Interviewer: What chemical problem does this site pose?

Designer: On isopentenyl-diphosphate delta-isomerase from Sphingobacterium, a binder must cover nonpolar side chains on strands and helices while accommodating the polar and acidic loops beside them. Every structure and outcome here is computed, and none is measured.

Interviewer: The target reads: MITPMEQELITVNNNDEETGTISKSEAHRLGILHRAFSVLIFDTEGKMLLQKRADQKYHSGGLWTNACCSHPRPNETTIDAAHRRLQEELGFNCPLTYLYKFQYFANLDNDMIEHEMDHIFMGIYDGTITPDPYEVSSYTYLTLDDISSRIQQEPQSFTIWFKIIFQHYMDHLNTKS

The starting binder, a 74-residue helical miniprotein, reads: NLSEEEKKEINLENLKTAFRYAGQVAESAIRKLEKKVEAGEITAAQLKRAAQIMAVYLEPIDPQAAETLRKKIQ

Co-folded model of the target and the binder:
Amino acid sequence: MITPMEQELITVNNNDEETGTISKSEAHRLGILHRAFSVLIFDTEGKMLLQKRADQKYHSGGLWTNACCSHPRPNETTIDAAHRRLQEELGFNCPLTYLYKFQYFANLDNDMIEHEMDHIFMGIYDGTITPDPYEVSSYTYLTLDDISSRIQQEPQSFTIWFKIIFQHYMDHLNTKS
Amino acid sequence: NLSEEEKKEINLENLKTAFRYAGQVAESAIRKLEKKVEAGEITAAQLKRAAQIMAVYLEPIDPQAAETLRKKIQ
């Protein structure tokens, strides 16, 4: 069994072409660009599912974020990784569609760095959620307007990457209208 | 009582089935929201946002259903 810090990540160049692998701890220490995914889940009323990270998580514990953010393993597709982690963290699955990808860079606590080629997946689900308490402390559904307001009023309650991901998603949604 | 492999296989088959019917599920959800607008339980703006979100979701898998939803939000 590989610990979360020793999980191997897929390194990529700026064109999202695989260049190798690196441990999770080294990628975050050095800010090495690696492949990742983010899953956005909506209920049938258009509210986004947020999770609150468990307090004991490696970083950013106790902060709100989208349904699932993680990394494909070497030789794993990002869609398969998204389904795997959604099931592991929240106890459900649903059909996911790929929307787009983008690169971002963010400083985390303890001098760690998130530098990701982030693949965005979207799903619709309003059934039972059974979170893994080692990963997720609570969850809620909020409208996009409520999320925007809470980020403005209490930005410190949200992960750095969620604030970035949310802005990109809102830009995407508004361009399509 | 199911093995991890058996759970994965069942989940994949269920996902394939749900994906085939995603457009119908989205249309049913929107019809329910339309009734909620008529009842004053949600606003027309909330319905419009939900339809916009579902159209983005459907575009890669059922473009015709996505276009139908976009027409509802003008």

Is phenylalanine 19 to tyrosine stronger or weaker than that first baseline?

Designer: Stronger, by prediction, so it becomes the baseline. In the binder's first helix, Phe19 lay against the target's Pro95 and Thr97. Tyrosine keeps Pro95 and hydrogen-bonds to the target's His83 and Leu96 backbone, so its hydroxyl probably anchors this polar edge.

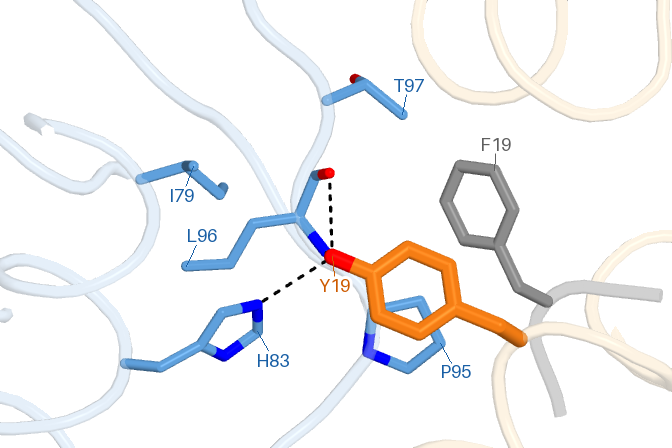
Phenylalanine 19 to tyrosine near the target's His83, Pro95 and Leu96, with the old side chain gray, the new orange and the target blue. Here and below, any dashes link polar atoms that lie close in one sampled model; some don't hold up in repeat predictions, and the text doesn't count them.

Interviewer: Is methionine 54 to lysine a downgrade?

Designer: Yes, a large predicted one. Met54, in the third helix, rested on the target's Thr44, and with lysine no reliable complex emerges. A charge may be costly in that partly covered spot.

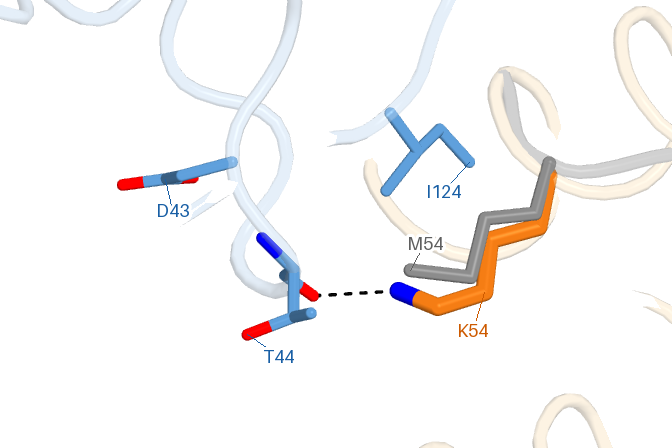
Methionine 54 to lysine near the target's Thr44 and Ile124.

Interviewer: Should I prioritize alanine 29 to glutamate, valine 56 to isoleucine and isoleucine 61 to valine together?

Designer: No, predicted binding falls sharply. Glu29, in the second helix, still meets the target's Thr44. In the third, Ile56 trades the target's Lys176 for Met122, His172 and Leu173, while Val61 lets go of Thr97. The blame can't be divided.

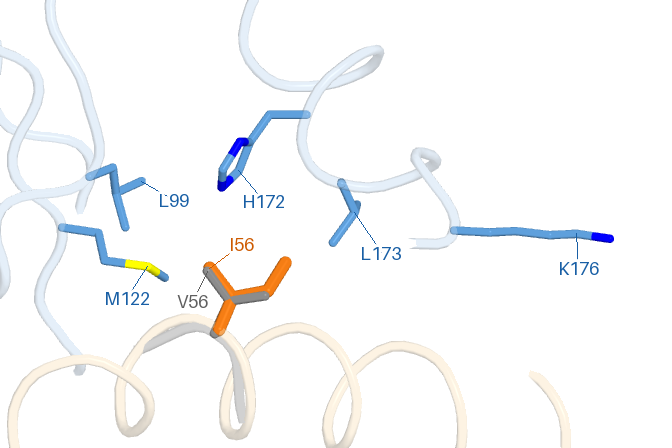
Valine 56 to isoleucine among the target's Met122, His172, Leu173 and Lys176.

Interviewer: Does asparagine 1 to glutamine strengthen or weaken binding?

Designer: Neither; it is predicted to be about equivalent, and the baseline stays. At the binder's tip, neither amide holds onto the target.

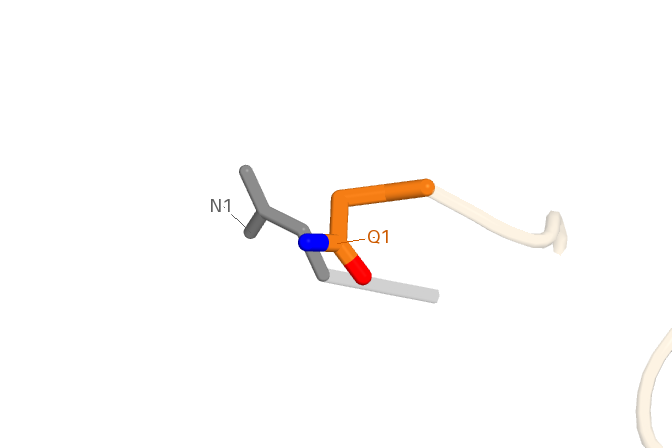
Asparagine 1 to glutamine, with no target residue close enough to draw.

Interviewer: Would leucine 15 to isoleucine be a step down?

Designer: Yes, a predicted downgrade. Leu15, in the first helix, spans the target's His83, Asn93, Cys94 and Pro95. Isoleucine loses the last two, perhaps because branching nearer the backbone alters its reach.

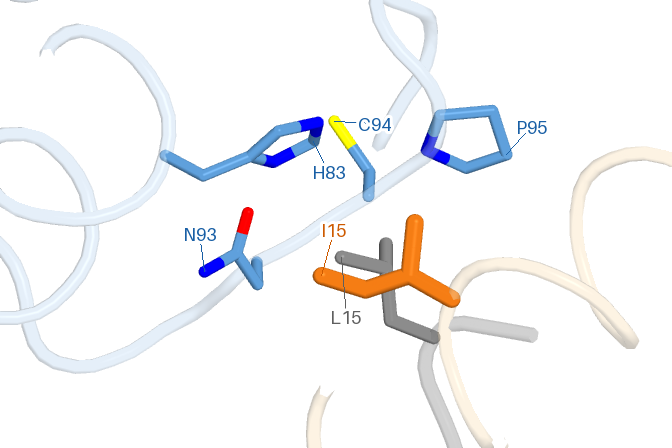
Leucine 15 to isoleucine beside the target's His83, Asn93, Cys94 and Pro95.

Interviewer: Does valine 56 to phenylalanine deserve priority?

Designer: No, modelled binding drops steeply. The ring leaves the target's Lys176 for Leu99 and His172. Its bulk may disturb how the helix sits, though the contacts alone don't explain the drop.

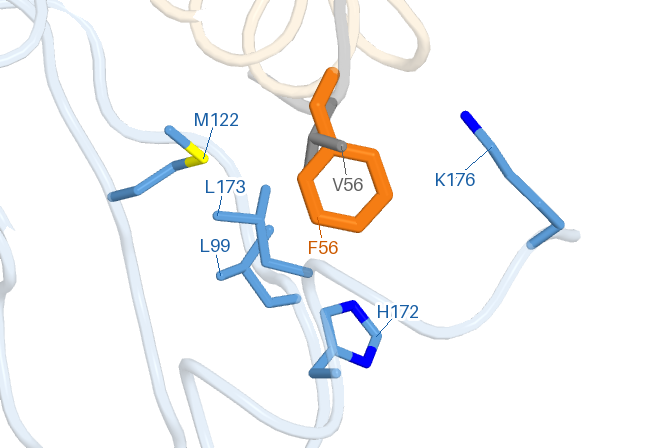
Valine 56 to phenylalanine near the target's Leu99, His172 and Lys176.

Interviewer: Is tyrosine 57 to phenylalanine stronger or weaker?

Designer: Stronger in the prediction, and it becomes the baseline. Both rings, in the third helix, cover the target's Pro95, Thr97, Met122, Gly123 and Ile124, with a backbone hydrogen bond to Thr97. The binder's Ala50 now reaches the target's Glu45, and its Val56 reaches Met122. Shedding an unpaired hydroxyl may help in this arrangement.

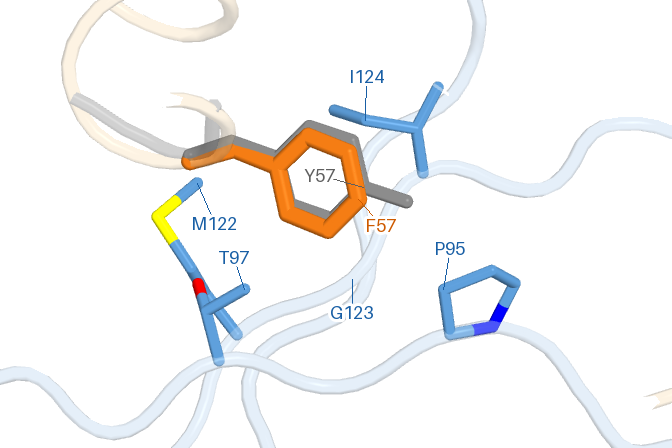
Tyrosine 57 to phenylalanine against the target's Thr97, Met122 and Ile124.

Interviewer: Is combining asparagine 11 to arginine, arginine 49 to isoleucine and isoleucine 53 to leucine a downgrade?

Designer: Yes, a severe predicted one, with no dependable placement of the binder. Asn11 only grazed the target's Gln87, but in the third helix Arg49 lay on the target's Leu144 and Leu173, and Ile53 on Phe42, Gly46 and Leu173. Reshaping that nonpolar contact is a plausible cause, but no change is isolated.

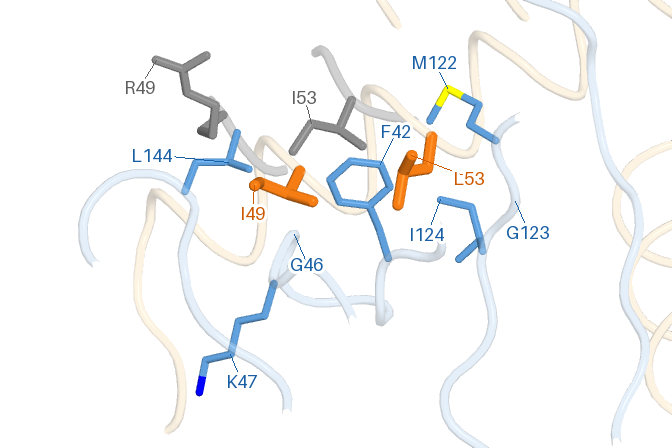
Isoleucine 53 to leucine and arginine 49 to isoleucine, laid onto the earlier pose near the target's Phe42, Gly46 and Leu144.

Interviewer: Should I prioritize tyrosine 19 to phenylalanine on this baseline?

Designer: No, expected binding falls a long way. The ring shifts to the target's Thr97, and the hydrogen bonds to His83 and Leu96 vanish. The binder's Leu15 and Ala18 also lose contacts, suggesting that the hydroxyl positions the first helix.

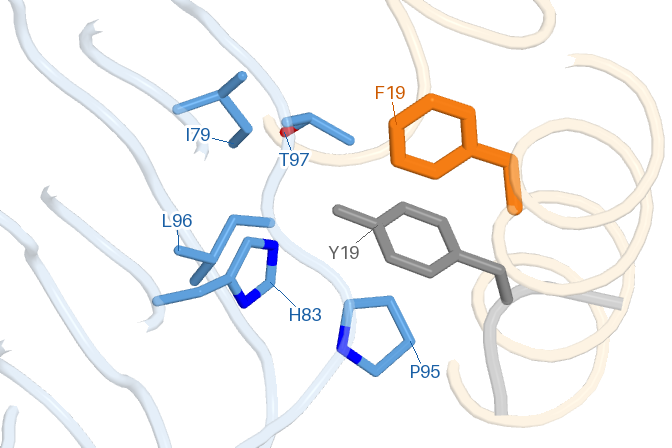
Tyrosine 19 to phenylalanine near the target's His83, Leu96 and Thr97.

Interviewer: Stronger or weaker with alanine 29 to serine?

Designer: Much weaker, as modelled. Serine touches the target's Thr44 as alanine did, but its hydroxyl finds no partner here. The binder's Tyr19 also loses its hydrogen bond to the target's His83, so a small shift may spread across the interface.

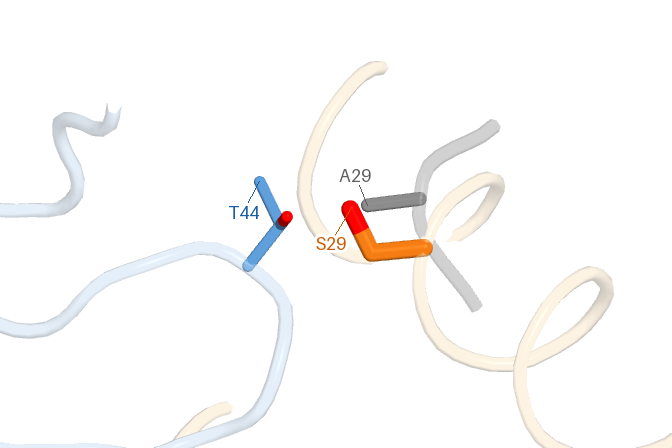
Alanine 29 to serine beside the target's Thr44.

Interviewer: Is lysine 36 to glutamine a downgrade?

Designer: No, essentially a lateral move by prediction, and it isn't kept. Lys36, in the second helix, forms a salt bridge with the target's Glu45, which glutamine only brushes. That pairing seems to add little, perhaps because water competes for it.

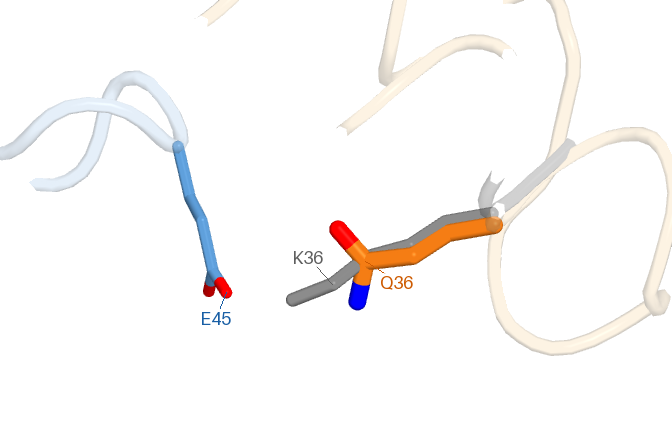
Lysine 36 to glutamine beside the target's Glu45.

Interviewer: Is leucine 15 to serine worth prioritizing?

Designer: No, predicted binding falls. Serine gives up all of leucine's contacts, and the binder's Tyr19 leaves the target's His83. As with isoleucine, the side chain apparently fails to span this patch.

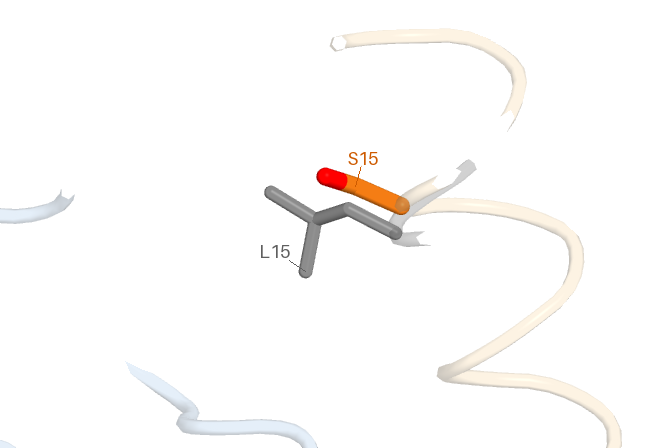
Leucine 15 to serine, with the old binder laid onto the new pose and no target residue close enough to draw.

Interviewer: Stronger or weaker with asparagine 11 to tyrosine, glutamine 52 to lysine and phenylalanine 57 to threonine?

Designer: Weaker, by prediction. Tyr11 settles against the target's Gln87, and Lys52 keeps glutamine's backbone bond to the target's Leu173 while adding one to Lys176. Thr57 retains the backbone bond to Thr97 but rests only on Ile124. Losing the ring may outweigh the gains, though the changes aren't separated.

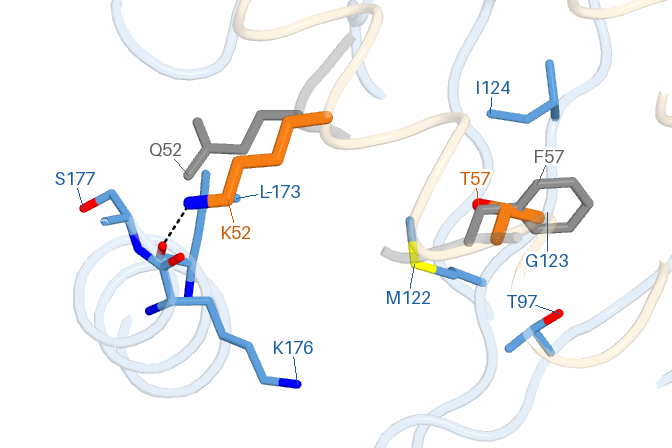
Phenylalanine 57 to threonine and glutamine 52 to lysine near the target's Thr97, Ile124, Leu173 and Lys176.

Interviewer: Is glutamine 52 to glutamate, with isoleucine 53 to glycine and phenylalanine 57 to alanine, a downgrade?

Designer: Yes, a large predicted one, and no trustworthy complex forms. Two central nonpolar side chains are stripped away, glycine can loosen a helix, and a charge replaces the amide beside the target's Leu173. Any of these could contribute.

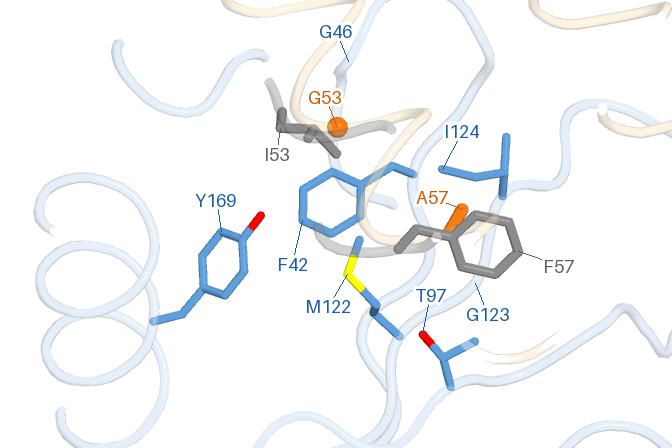
Phenylalanine 57 to alanine and isoleucine 53 to glycine, laid onto the earlier pose near the target's Phe42, Met122 and Ile124.

Interviewer: Should I prioritize leucine 15 to methionine, isoleucine 53 to valine and phenylalanine 57 to serine together?

Designer: No, computed binding falls sharply. Met15 keeps leucine's contacts, but Val53 loses the target's Gly46, and Ser57 no longer lies against its Pro95, Thr97 or Gly123. The smaller pair probably underfills the centre.

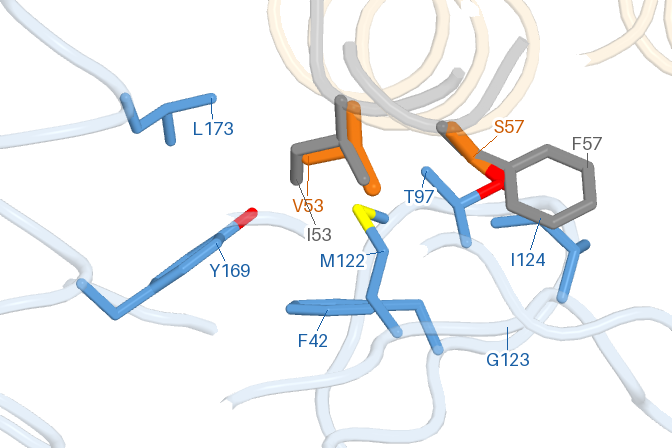
Phenylalanine 57 to serine and isoleucine 53 to valine near the target's Phe42, Met122, Ile124 and Leu173.

Interviewer: Stronger or weaker with alanine 26 to serine, alanine 29 to serine and phenylalanine 57 to tyrosine?

Designer: Stronger, by prediction, and all three are kept. Ser26, in a loop, makes no lasting contact. Ser29 now hydrogen-bonds to the target's Asp126, while Tyr57 covers most of what phenylalanine did, without Pro95 or the backbone bond. The binder seems to reseat: its Tyr19 moves to the target's Thr44 backbone, its Gln24 meets Pro95, and its Leu15 loses contacts. Ser29 and Tyr57 each fared worse than their alternatives separately, so the gain appears to depend on the combination.

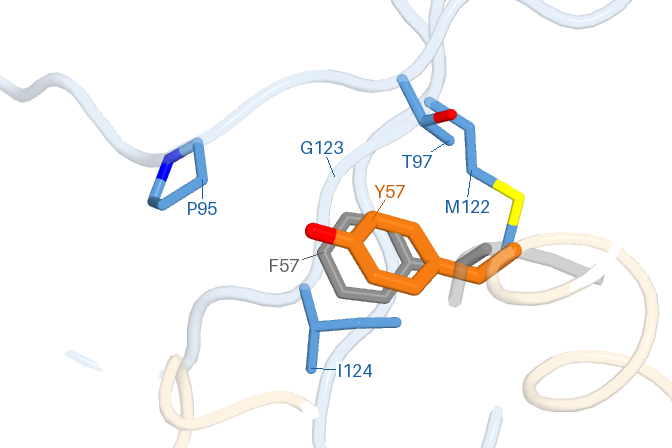
Phenylalanine 57 to tyrosine against the target's Thr97, Met122, Gly123 and Ile124.

Interviewer: Which candidate is best overall?

Designer: That last one, with a confidently modelled interface and far better predicted binding than the start. It gains Tyr19, Ser26 and Ser29, and reads: NLSEEEKKEINLENLKTAYRYAGQVSESSIRKLEKKVEAGEITAAQLKRAAQIMAVYLEPIDPQAAETLRKKIQ

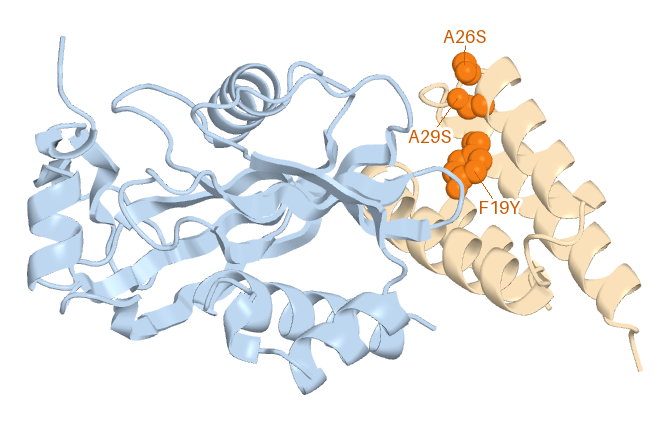
The final complex, target pale blue and binder pale orange, with side chains that differ from the start as orange spheres.

Interviewer: What does this target want from a binder?

Designer: The predictions favor a nonpolar centre on the binder's third helix: Ile53 against the target's Phe42 and Leu173, Met54 alongside, a compact Val56, and an aromatic ring at 57 over Met122 and Ile124. At the edges they favor hydroxyls with partners, meaning Tyr19 and, where it reaches the target's Asp126, Ser29. Leucine suits position 15 while it faces the target's Pro95, and positions 1 and 36 tolerate glutamine. They disfavor lysine at 54, phenylalanine at 56 and combinations that shrink 53 or 57.